The target is a PD(D/E)XK endonuclease domain-containing protein from Pseudomonadota, and the sequence used here may be a single domain of it. The site spans its N-terminal segment, several strands and the adjoining loops. The binder is a 77-residue helical minibinder.

Target sequence: MDVKSSQATGNAAMHYVAWQLSKKGWNVMPTTRNAKGSDLYCSNDAETIIFGVQSKGLSKRGPVGLGSNLTALRSDWWIITINAKSEDPTCFIMTRQEVIDLCFHSDPAKSRAGIQSYWLQPKAYDQPQFRDAWHRLGGPTR

Starting design: GSSKNSAKYKRDKKAIDKVLKAALMFKDDPMDFVIKNLEKFAKKGSKLAKKQLKLAKKAQKDSEKDFFDLIDELLAQ

The predicted pose of the binder on its target:
Amino acid sequence: MDVKSSQATGNAAMHYVAWQLSKKGWNVMPTTRNAKGSDLYCSNDAETIIFGVQSKGLSKRGPVGLGSNLTALRSDWWIITINAKSEDPTCFIMTRQEVIDLCFHSDPAKSRAGIQSYWLQPKAYDQPQFRDAWHRLGGPTR
Amino acid sequence: GSSKNSAKYKRDKKAIDKVLKAALMFKDDPMDFVIKNLEKFAKKGSKLAKKQLKLAKKAQKDSEKDFFDLIDELLAQ
């Protein structure tokens, strides 16, 4: 298995997201590896806005695994980055609730693999209202 | 090409099926994992993997294709 390649893709996506958030004026605090919860925490200078971000990086457009238990999902915002190792990644900015509302639940009775889990399919996240929609986070100056 | 009854075909299918089922366990970039492994089998002459790779790449561009539907389709080859 190519664990190094998937880690590099995820790292590239997380740093790209942090760079984008920093450019837009957010204070960005990456969490340590193994921390439960968000990959990044963000705040404005006044600390009147604080939110967590879950970062999911993909080398190309594809599905995002959500596990078997939606109540285990964390973070206020989910940012899906595709083409994460390219010069021009694309991000999709979604709330956790939108991820839950739009996810797909596999039917193990109809699967040759017999596996049940939740997935965020490209059709769910690859929508104009989410595409590079950094404005959805609001402005850090407020 | 390759006969579905050949020993090479059956060996390749058995190995590929393990990869496909493992992809359903990974949460980090599972489509890339599938494609890269199918490319390895195709480079080693697997005609099964070449066919499966075409299906996977087509599905990568298809906004309507469910990842589980793709895996089931590949397992059925």

In the starting model, the binder's Asp29 hydrogen-bonds to the target's Ser59, while its fourth helix lies across the target's Phe104, Ser106 and Trp119 and reaches the loop at Arg112. All structures and outcomes described here are computed, and none is measured.

## Variant 1: positions 28, 64 and 66

With lysine in place of Asp28, histidine in place of Glu64 and asparagine in place of Asp66, the binder underperforms the starting design in silico. Glu64 originally forms a salt bridge with the target's Lys123, while the two aspartates only graze the surface. Removing negative charge near a lysine-rich site may be unfavorable, but the variant cannot be placed reliably, so its contacts are unknown.

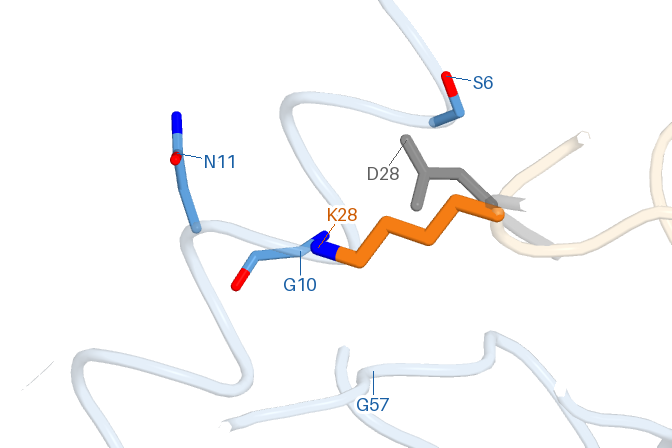
Lysine in place of Asp28, overlaid on the earlier pose near the target's Ser6 and Gly57, with the old side chain gray, the new one orange and target residues blue. These views use one predicted model apiece and draw its polar contacts as dashes; the description keeps to bonds found in a majority of the models.

## Variant 2: position 68

Proline in place of Phe68 gives a large predicted gain and is carried forward. Both residues rest against the target's Phe104, Ser106 and Trp119. Elsewhere, binder Met31 now meets target Pro63 and binder Asp72 gains a hydrogen bond to the backbone of target Ala113, although binder Asp32 loses its bond to target Ser59. Proline often suits the first turn of a helix, and its compact ring may let the fourth helix sit more snugly.

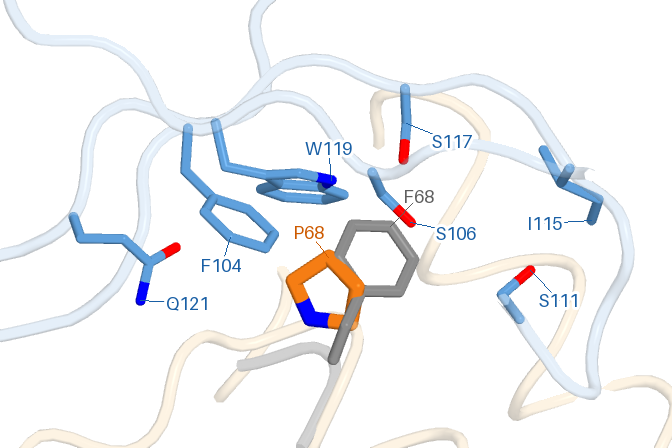
Proline in place of Phe68, with the target's Phe104, Ser106 and Trp119.

## Variant 3: position 67

Serine in place of Phe67 underperforms the best design so far in silico. The phenyl ring lies against the target's Pro63 and Trp119, whereas serine only brushes target Gln121. A small polar side chain probably leaves this hydrophobic patch poorly covered, and new contacts with the target's N-terminus do not compensate.

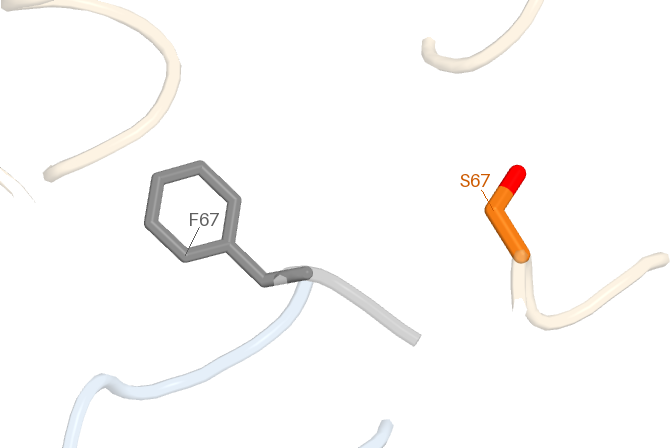
Serine in place of Phe67, with the old binder overlaid on the new pose and no target residue near enough to draw.

## Variant 4: positions 24, 68 and 75

Methionine in place of Leu24, histidine in place of Pro68 and tyrosine in place of Leu75 together bring a large predicted loss. The binder adopts a different pose, with His68 against the target's Leu58 and Gly62. Position 24 leaves target Ile115 and Trp119, and position 75 leaves target Arg112 and Ala113. A larger ring at 68 may fit the original site poorly, though any of the edits could contribute.

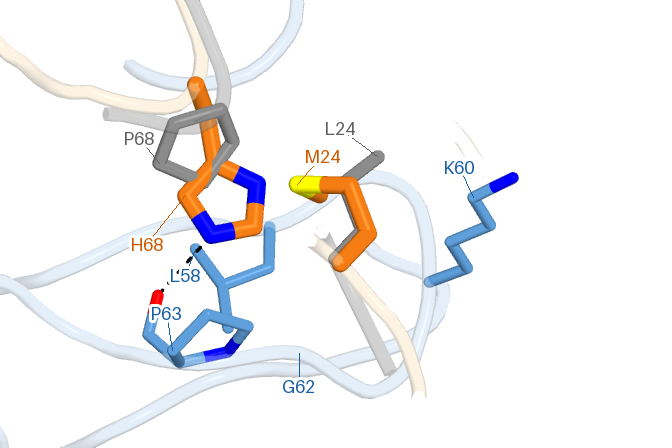
Histidine in place of Pro68 and methionine in place of Leu24, with the old binder overlaid on the new pose by the target's Leu58, Gly62 and Pro63.

## Variant 5: positions 26, 66 and 77

Leucine in place of Phe26, proline in place of Asp66 and leucine in place of Gln77 leave the prediction essentially unchanged and are not kept. Pro66 still touches the target's Phe104 but cannot form the aspartate's salt bridge with target Lys123. Leu26 makes only glancing contact, and position 77 stays clear of the interface. A new salt bridge between binder Asp28 and target Lys56 may help offset the losses.

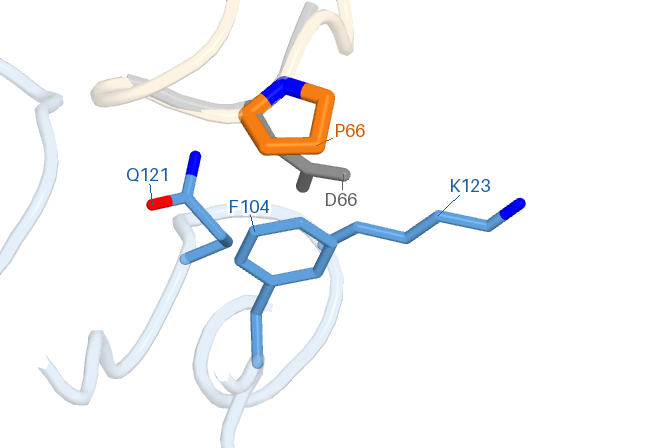
Proline in place of Asp66, near the target's Phe104, Gln121 and Lys123.

## Variant 6: position 21

Isoleucine in place of Lys21 performs on a par with the best design so far in silico, and lysine stays. The lysine skims the target's Ala113 and Ile115, and isoleucine skims only the latter. So peripheral a position seems to accept either a charged or a hydrophobic side chain.

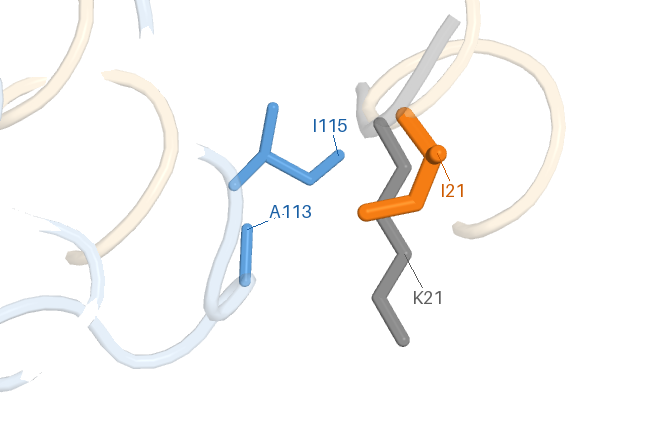
Isoleucine in place of Lys21, beside the target's Ala113 and Ile115.

## Variant 7: positions 37, 66 and 68

Combining leucine in place of Asn37, lysine in place of Asp66 and tryptophan in place of Pro68 produces a large predicted loss. No reliable pose emerges, so only the old contacts offer clues. Lysine could repel the target's Lys123, the partner of binder Asp66, and tryptophan could crowd the surface that proline covers at target Phe104 and Trp119. Binder Asn37 has little contact to lose.

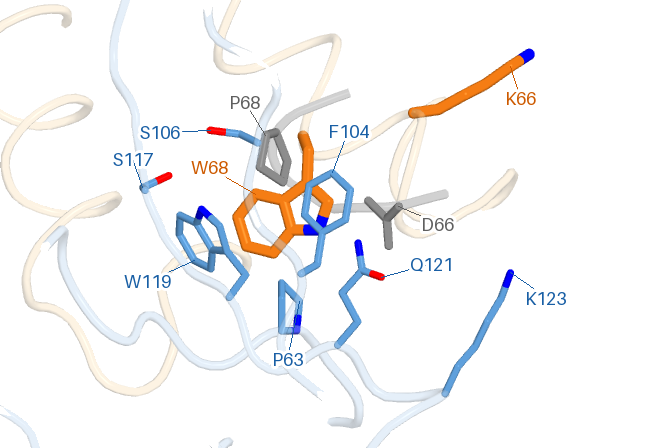
Tryptophan in place of Pro68 and lysine in place of Asp66, with the target's Phe104, Trp119 and Lys123.

## Variant 8: position 29

Threonine in place of Asp29 underperforms by a wide margin in silico. Aspartate hydrogen-bonds to both the backbone and the side chain of the target's Ser59. Threonine keeps the contact with target Leu58 but makes neither bond, probably because its short, branched side chain cannot mimic a carboxylate. Binder Asp32 picks up a bond to that serine without rescuing the variant.

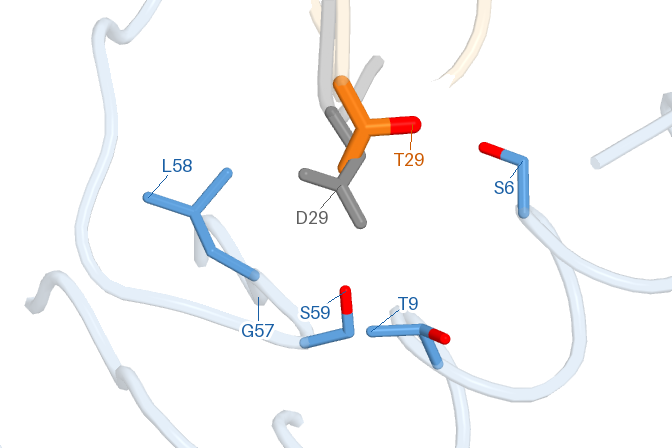
Threonine in place of Asp29, beside the target's Leu58 and Ser59.

## Variant 9: position 24

Tyrosine in place of Leu24 results in a predicted loss. Tyrosine retains leucine's contacts with the target's Ile115 and Trp119 and adds target Ala113 and Ser117. The contacts do not explain this outcome, a reminder that touching more of the target need not improve a design.

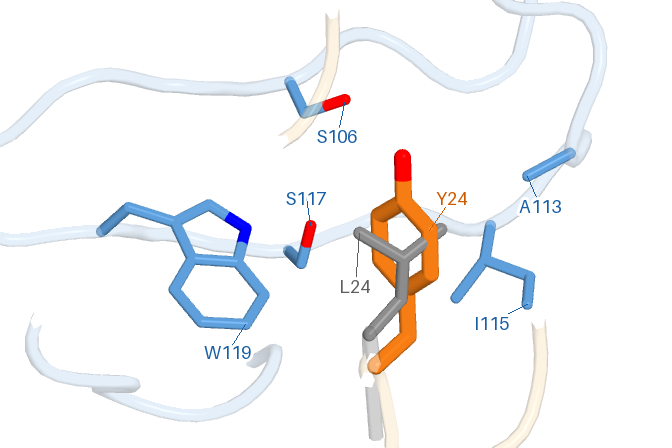
Tyrosine in place of Leu24, among the target's Ala113, Ile115, Ser117 and Trp119.

## Variant 10: positions 67, 72 and 75

The variant with tyrosine in place of Phe67, glutamate in place of Asp72 and phenylalanine in place of Leu75 underperforms in silico. Tyr67 keeps the same partners, but both Glu72 and Phe75 lose hold of the target's Ala113, and binder Leu24 comes away from target Ile115 and Trp119. The larger side chains may fit less well around this target loop, although no single edit can be blamed.

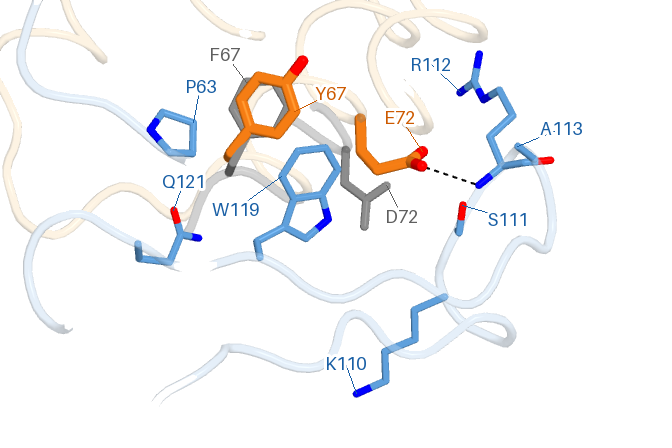
Glutamate in place of Asp72 and tyrosine in place of Phe67, with the target's Pro63, Arg112, Ala113 and Trp119.

## Variant 11: positions 32, 66 and 67

With glutamate in place of Asp32, proline in place of Asp66 and methionine in place of Phe67, the binder outperforms the best design so far in silico. All three edits are carried forward. Asp32 hardly reaches the target, whereas the longer glutamate hydrogen-bonds to target Ser5 and Thr9 and forms a salt bridge with target Lys85. Met67 preserves the hydrophobic contact with target Pro63 and Trp119, and Pro66 stays against target Phe104 while giving up the bridge to Lys123. The new polar contacts are a plausible source of the gain, but no variant isolates them.

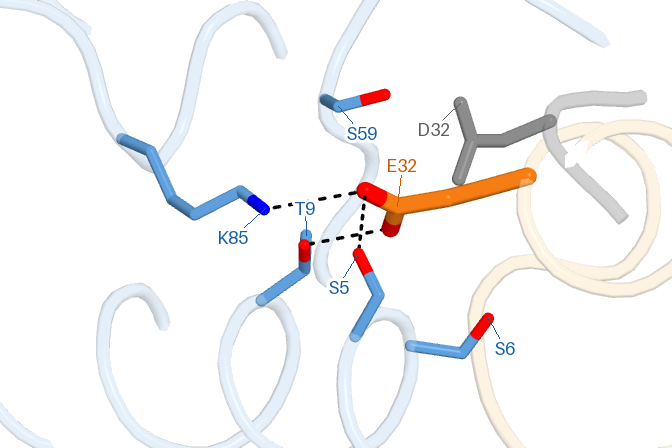
Glutamate in place of Asp32, with the target's Ser5, Thr9 and Lys85.

## Variant 12: positions 29, 36 and 60

Asparagine in place of Asp29, glutamine in place of Lys36 and tryptophan in place of Gln60 lead to a large predicted loss. Asn29 bonds to the target backbone at Gly57 and Ser59 but no longer to that serine's side chain. Gln36 slips off target Ser5, while Trp60 adds a bond to the backbone of target Arg61. Given variant 8, the missing carboxylate at 29 is a likely contributor.

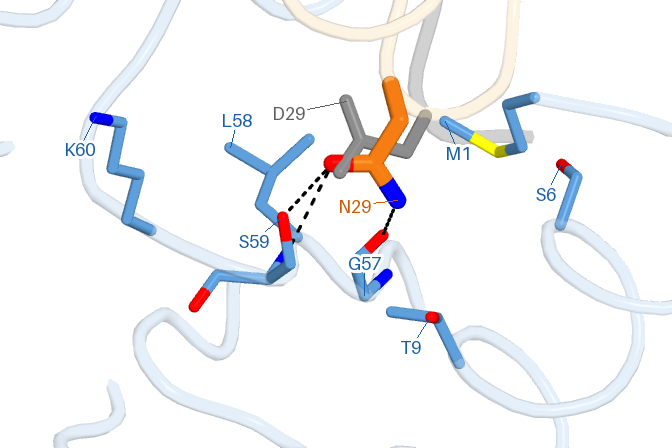
Asparagine in place of Asp29, by the target's Gly57, Leu58 and Ser59.

## Variant 13: positions 33, 36 and 72

A binder with arginine in place of Phe33, arginine in place of Lys36 and glutamate in place of Asp72 underperforms heavily in silico. Phe33 covers the target's Met1, Asp2 and Val3, of which Arg33 retains only the first. Arg36 adds a hydrogen bond to target Ser5, and Glu72 again misses the backbone of target Ala113. The cost may come from disturbing two separate parts of the interface at once.

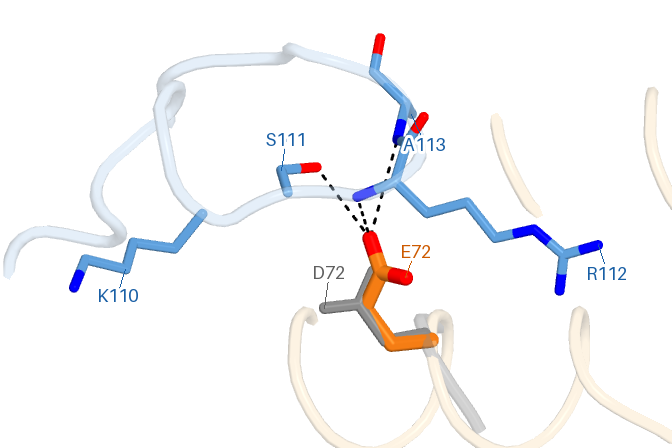
Glutamate in place of Asp72, beside the target's Ser111, Arg112 and Ala113.

## Variant 14: positions 27, 28 and 36

Arginine in place of Lys27, alanine in place of Asp28 and methionine in place of Lys36 yield a predicted loss. The binder backbone at 27 loses its hydrogen bond to the target's Lys56, and Ala28 gives up most of the contact with target Ser6 and Gln7. Met36 still meets target Ser5, so the loosened binder loop seems the likelier cause.

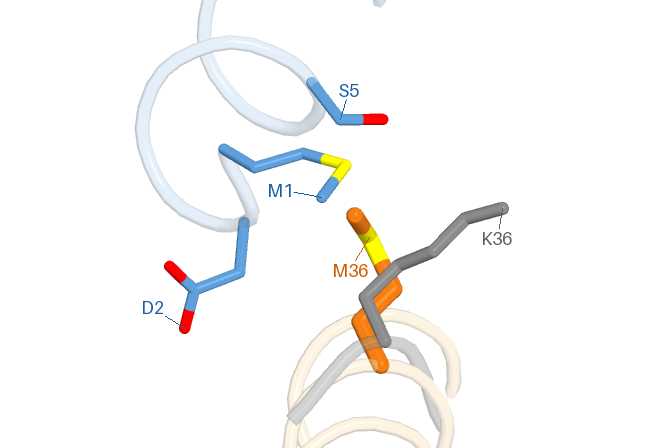
Methionine in place of Lys36, near the target's Met1, Asp2 and Ser5.

## Variant 15: position 29

With phenylalanine in place of Asp29, the predicted loss is large. The ring leans on the target's Ser6 and Thr9, and the contacts with target Leu58 and Ser59 disappear. As with threonine, nonpolar contact appears unable to replace the aspartate's hydrogen bonds.

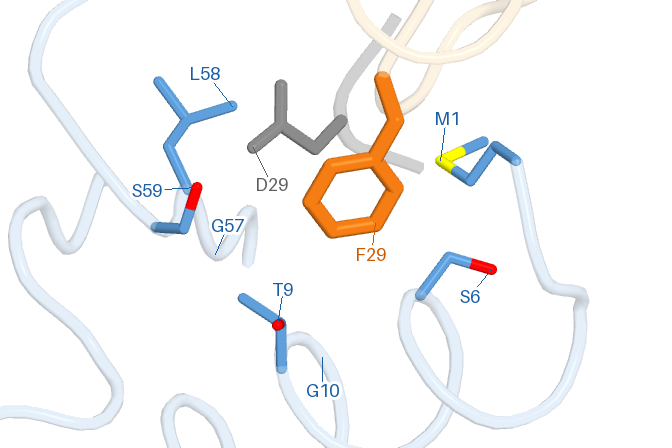
Phenylalanine in place of Asp29, with the target's Ser6, Thr9, Leu58 and Ser59.

## Variant 16: position 33

Glutamate in place of Phe33 underperforms in silico. Packing against the target's Met1, Asp2 and Val3 is lost, leaving only a light touch on its Ser6. Together with the arginine of variant 13, this suggests that the partly hydrophobic N-terminus suits a nonpolar ring better than a charge of either sign.

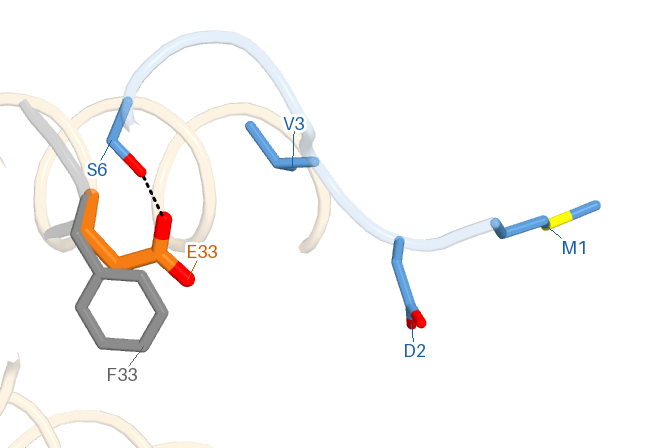
Glutamate in place of Phe33, by the target's Met1, Asp2, Val3 and Ser6.

## Variant 17: position 72

Tryptophan in place of Asp72 incurs a large predicted loss. Aspartate nestles against the target's Ser111 and Arg112 and hydrogen-bonds to the backbone of that loop. Tryptophan makes none of these contacts and rests on target Lys110 instead. The loop probably favors a small hydrogen-bond acceptor, a role the bulky indole cannot fill.

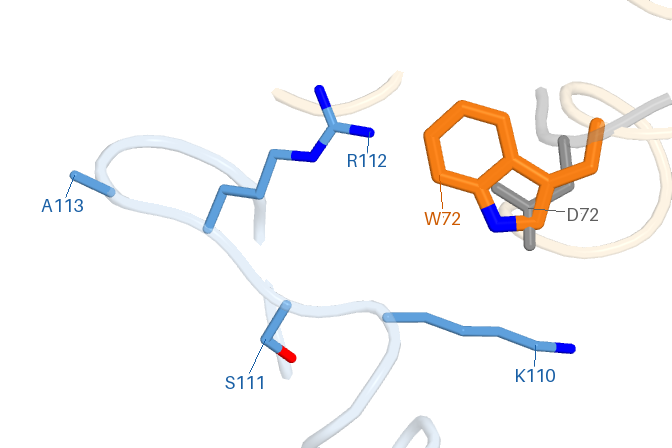
Tryptophan in place of Asp72, beside the target's Lys110, Ser111, Arg112 and Ala113.

## Variant 18: positions 25, 63 and 69

Isoleucine in place of Met25, glycine in place of Ser63 and glutamate in place of Asp69 make no clear difference in silico and are not kept. Ile25 loses methionine's packing against the target's Gly67, Ser68 and Ser117, Gly63 loses a hydrogen bond to target Arg61, and position 69 remains out of contact. Binder Asp72 also drops its bond to target Ala113, so that bond alone is unlikely to explain the earlier outcomes at 72. The contacts do not show why these losses cost so little.

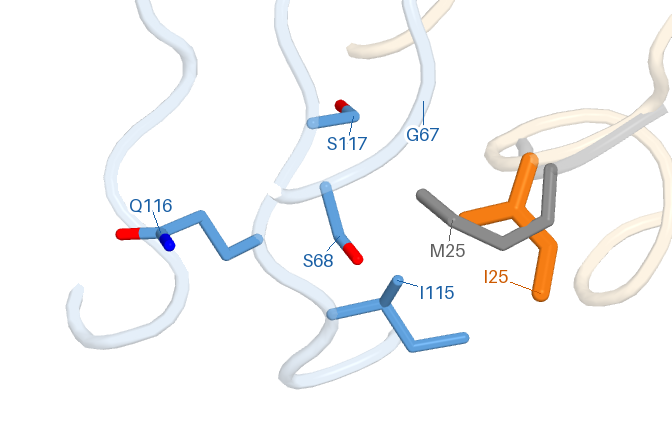
Isoleucine in place of Met25, near the target's Gly67, Ser68, Ile115 and Ser117.

## The best design and what the target favors

The best design overall is variant 11, which far outperforms the start in silico. It carries glutamate in place of Asp32, proline in place of Asp66, methionine in place of Phe67 and proline in place of Phe68, and its interface is predicted with confidence.

Final design: GSSKNSAKYKRDKKAIDKVLKAALMFKDDPMEFVIKNLEKFAKKGSKLAKKQLKLAKKAQKDSEKPMPDLIDELLAQ

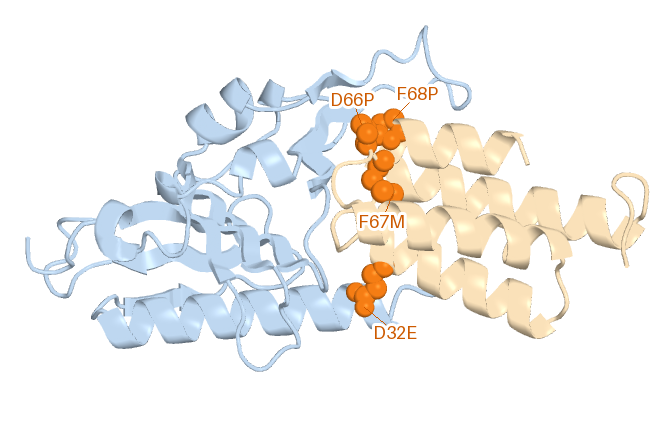
The final complex, with the target pale blue, the binder pale orange and the side chains that differ from the start as orange spheres.

The predictions favor two aspartate anchors on the binder: Asp29 against the target's Ser59, and Asp72 against the target backbone around Arg112. Every variant that replaces either one fares worse, including those with the similar asparagine or glutamate, although these come with other edits. At binder position 32, the longer glutamate appears useful for reaching the target's Ser5, Thr9 and Lys85.

Alongside these anchors, the predictions favor nonpolar side chains of suitable size. On the binder these are a compact proline at 68 over target Ser106 and Trp119, methionine or phenylalanine at 67 against target Pro63 and Trp119, phenylalanine at 33 on the target's N-terminus, and leucine at 24 by target Ile115. Binder positions 21, 25, 26, 63, 69 and 77 appear to tolerate the edits tried. The models argue against large rings at 68, serine at 67, a charge at 33, tyrosine at 24 and the loss of either anchoring aspartate.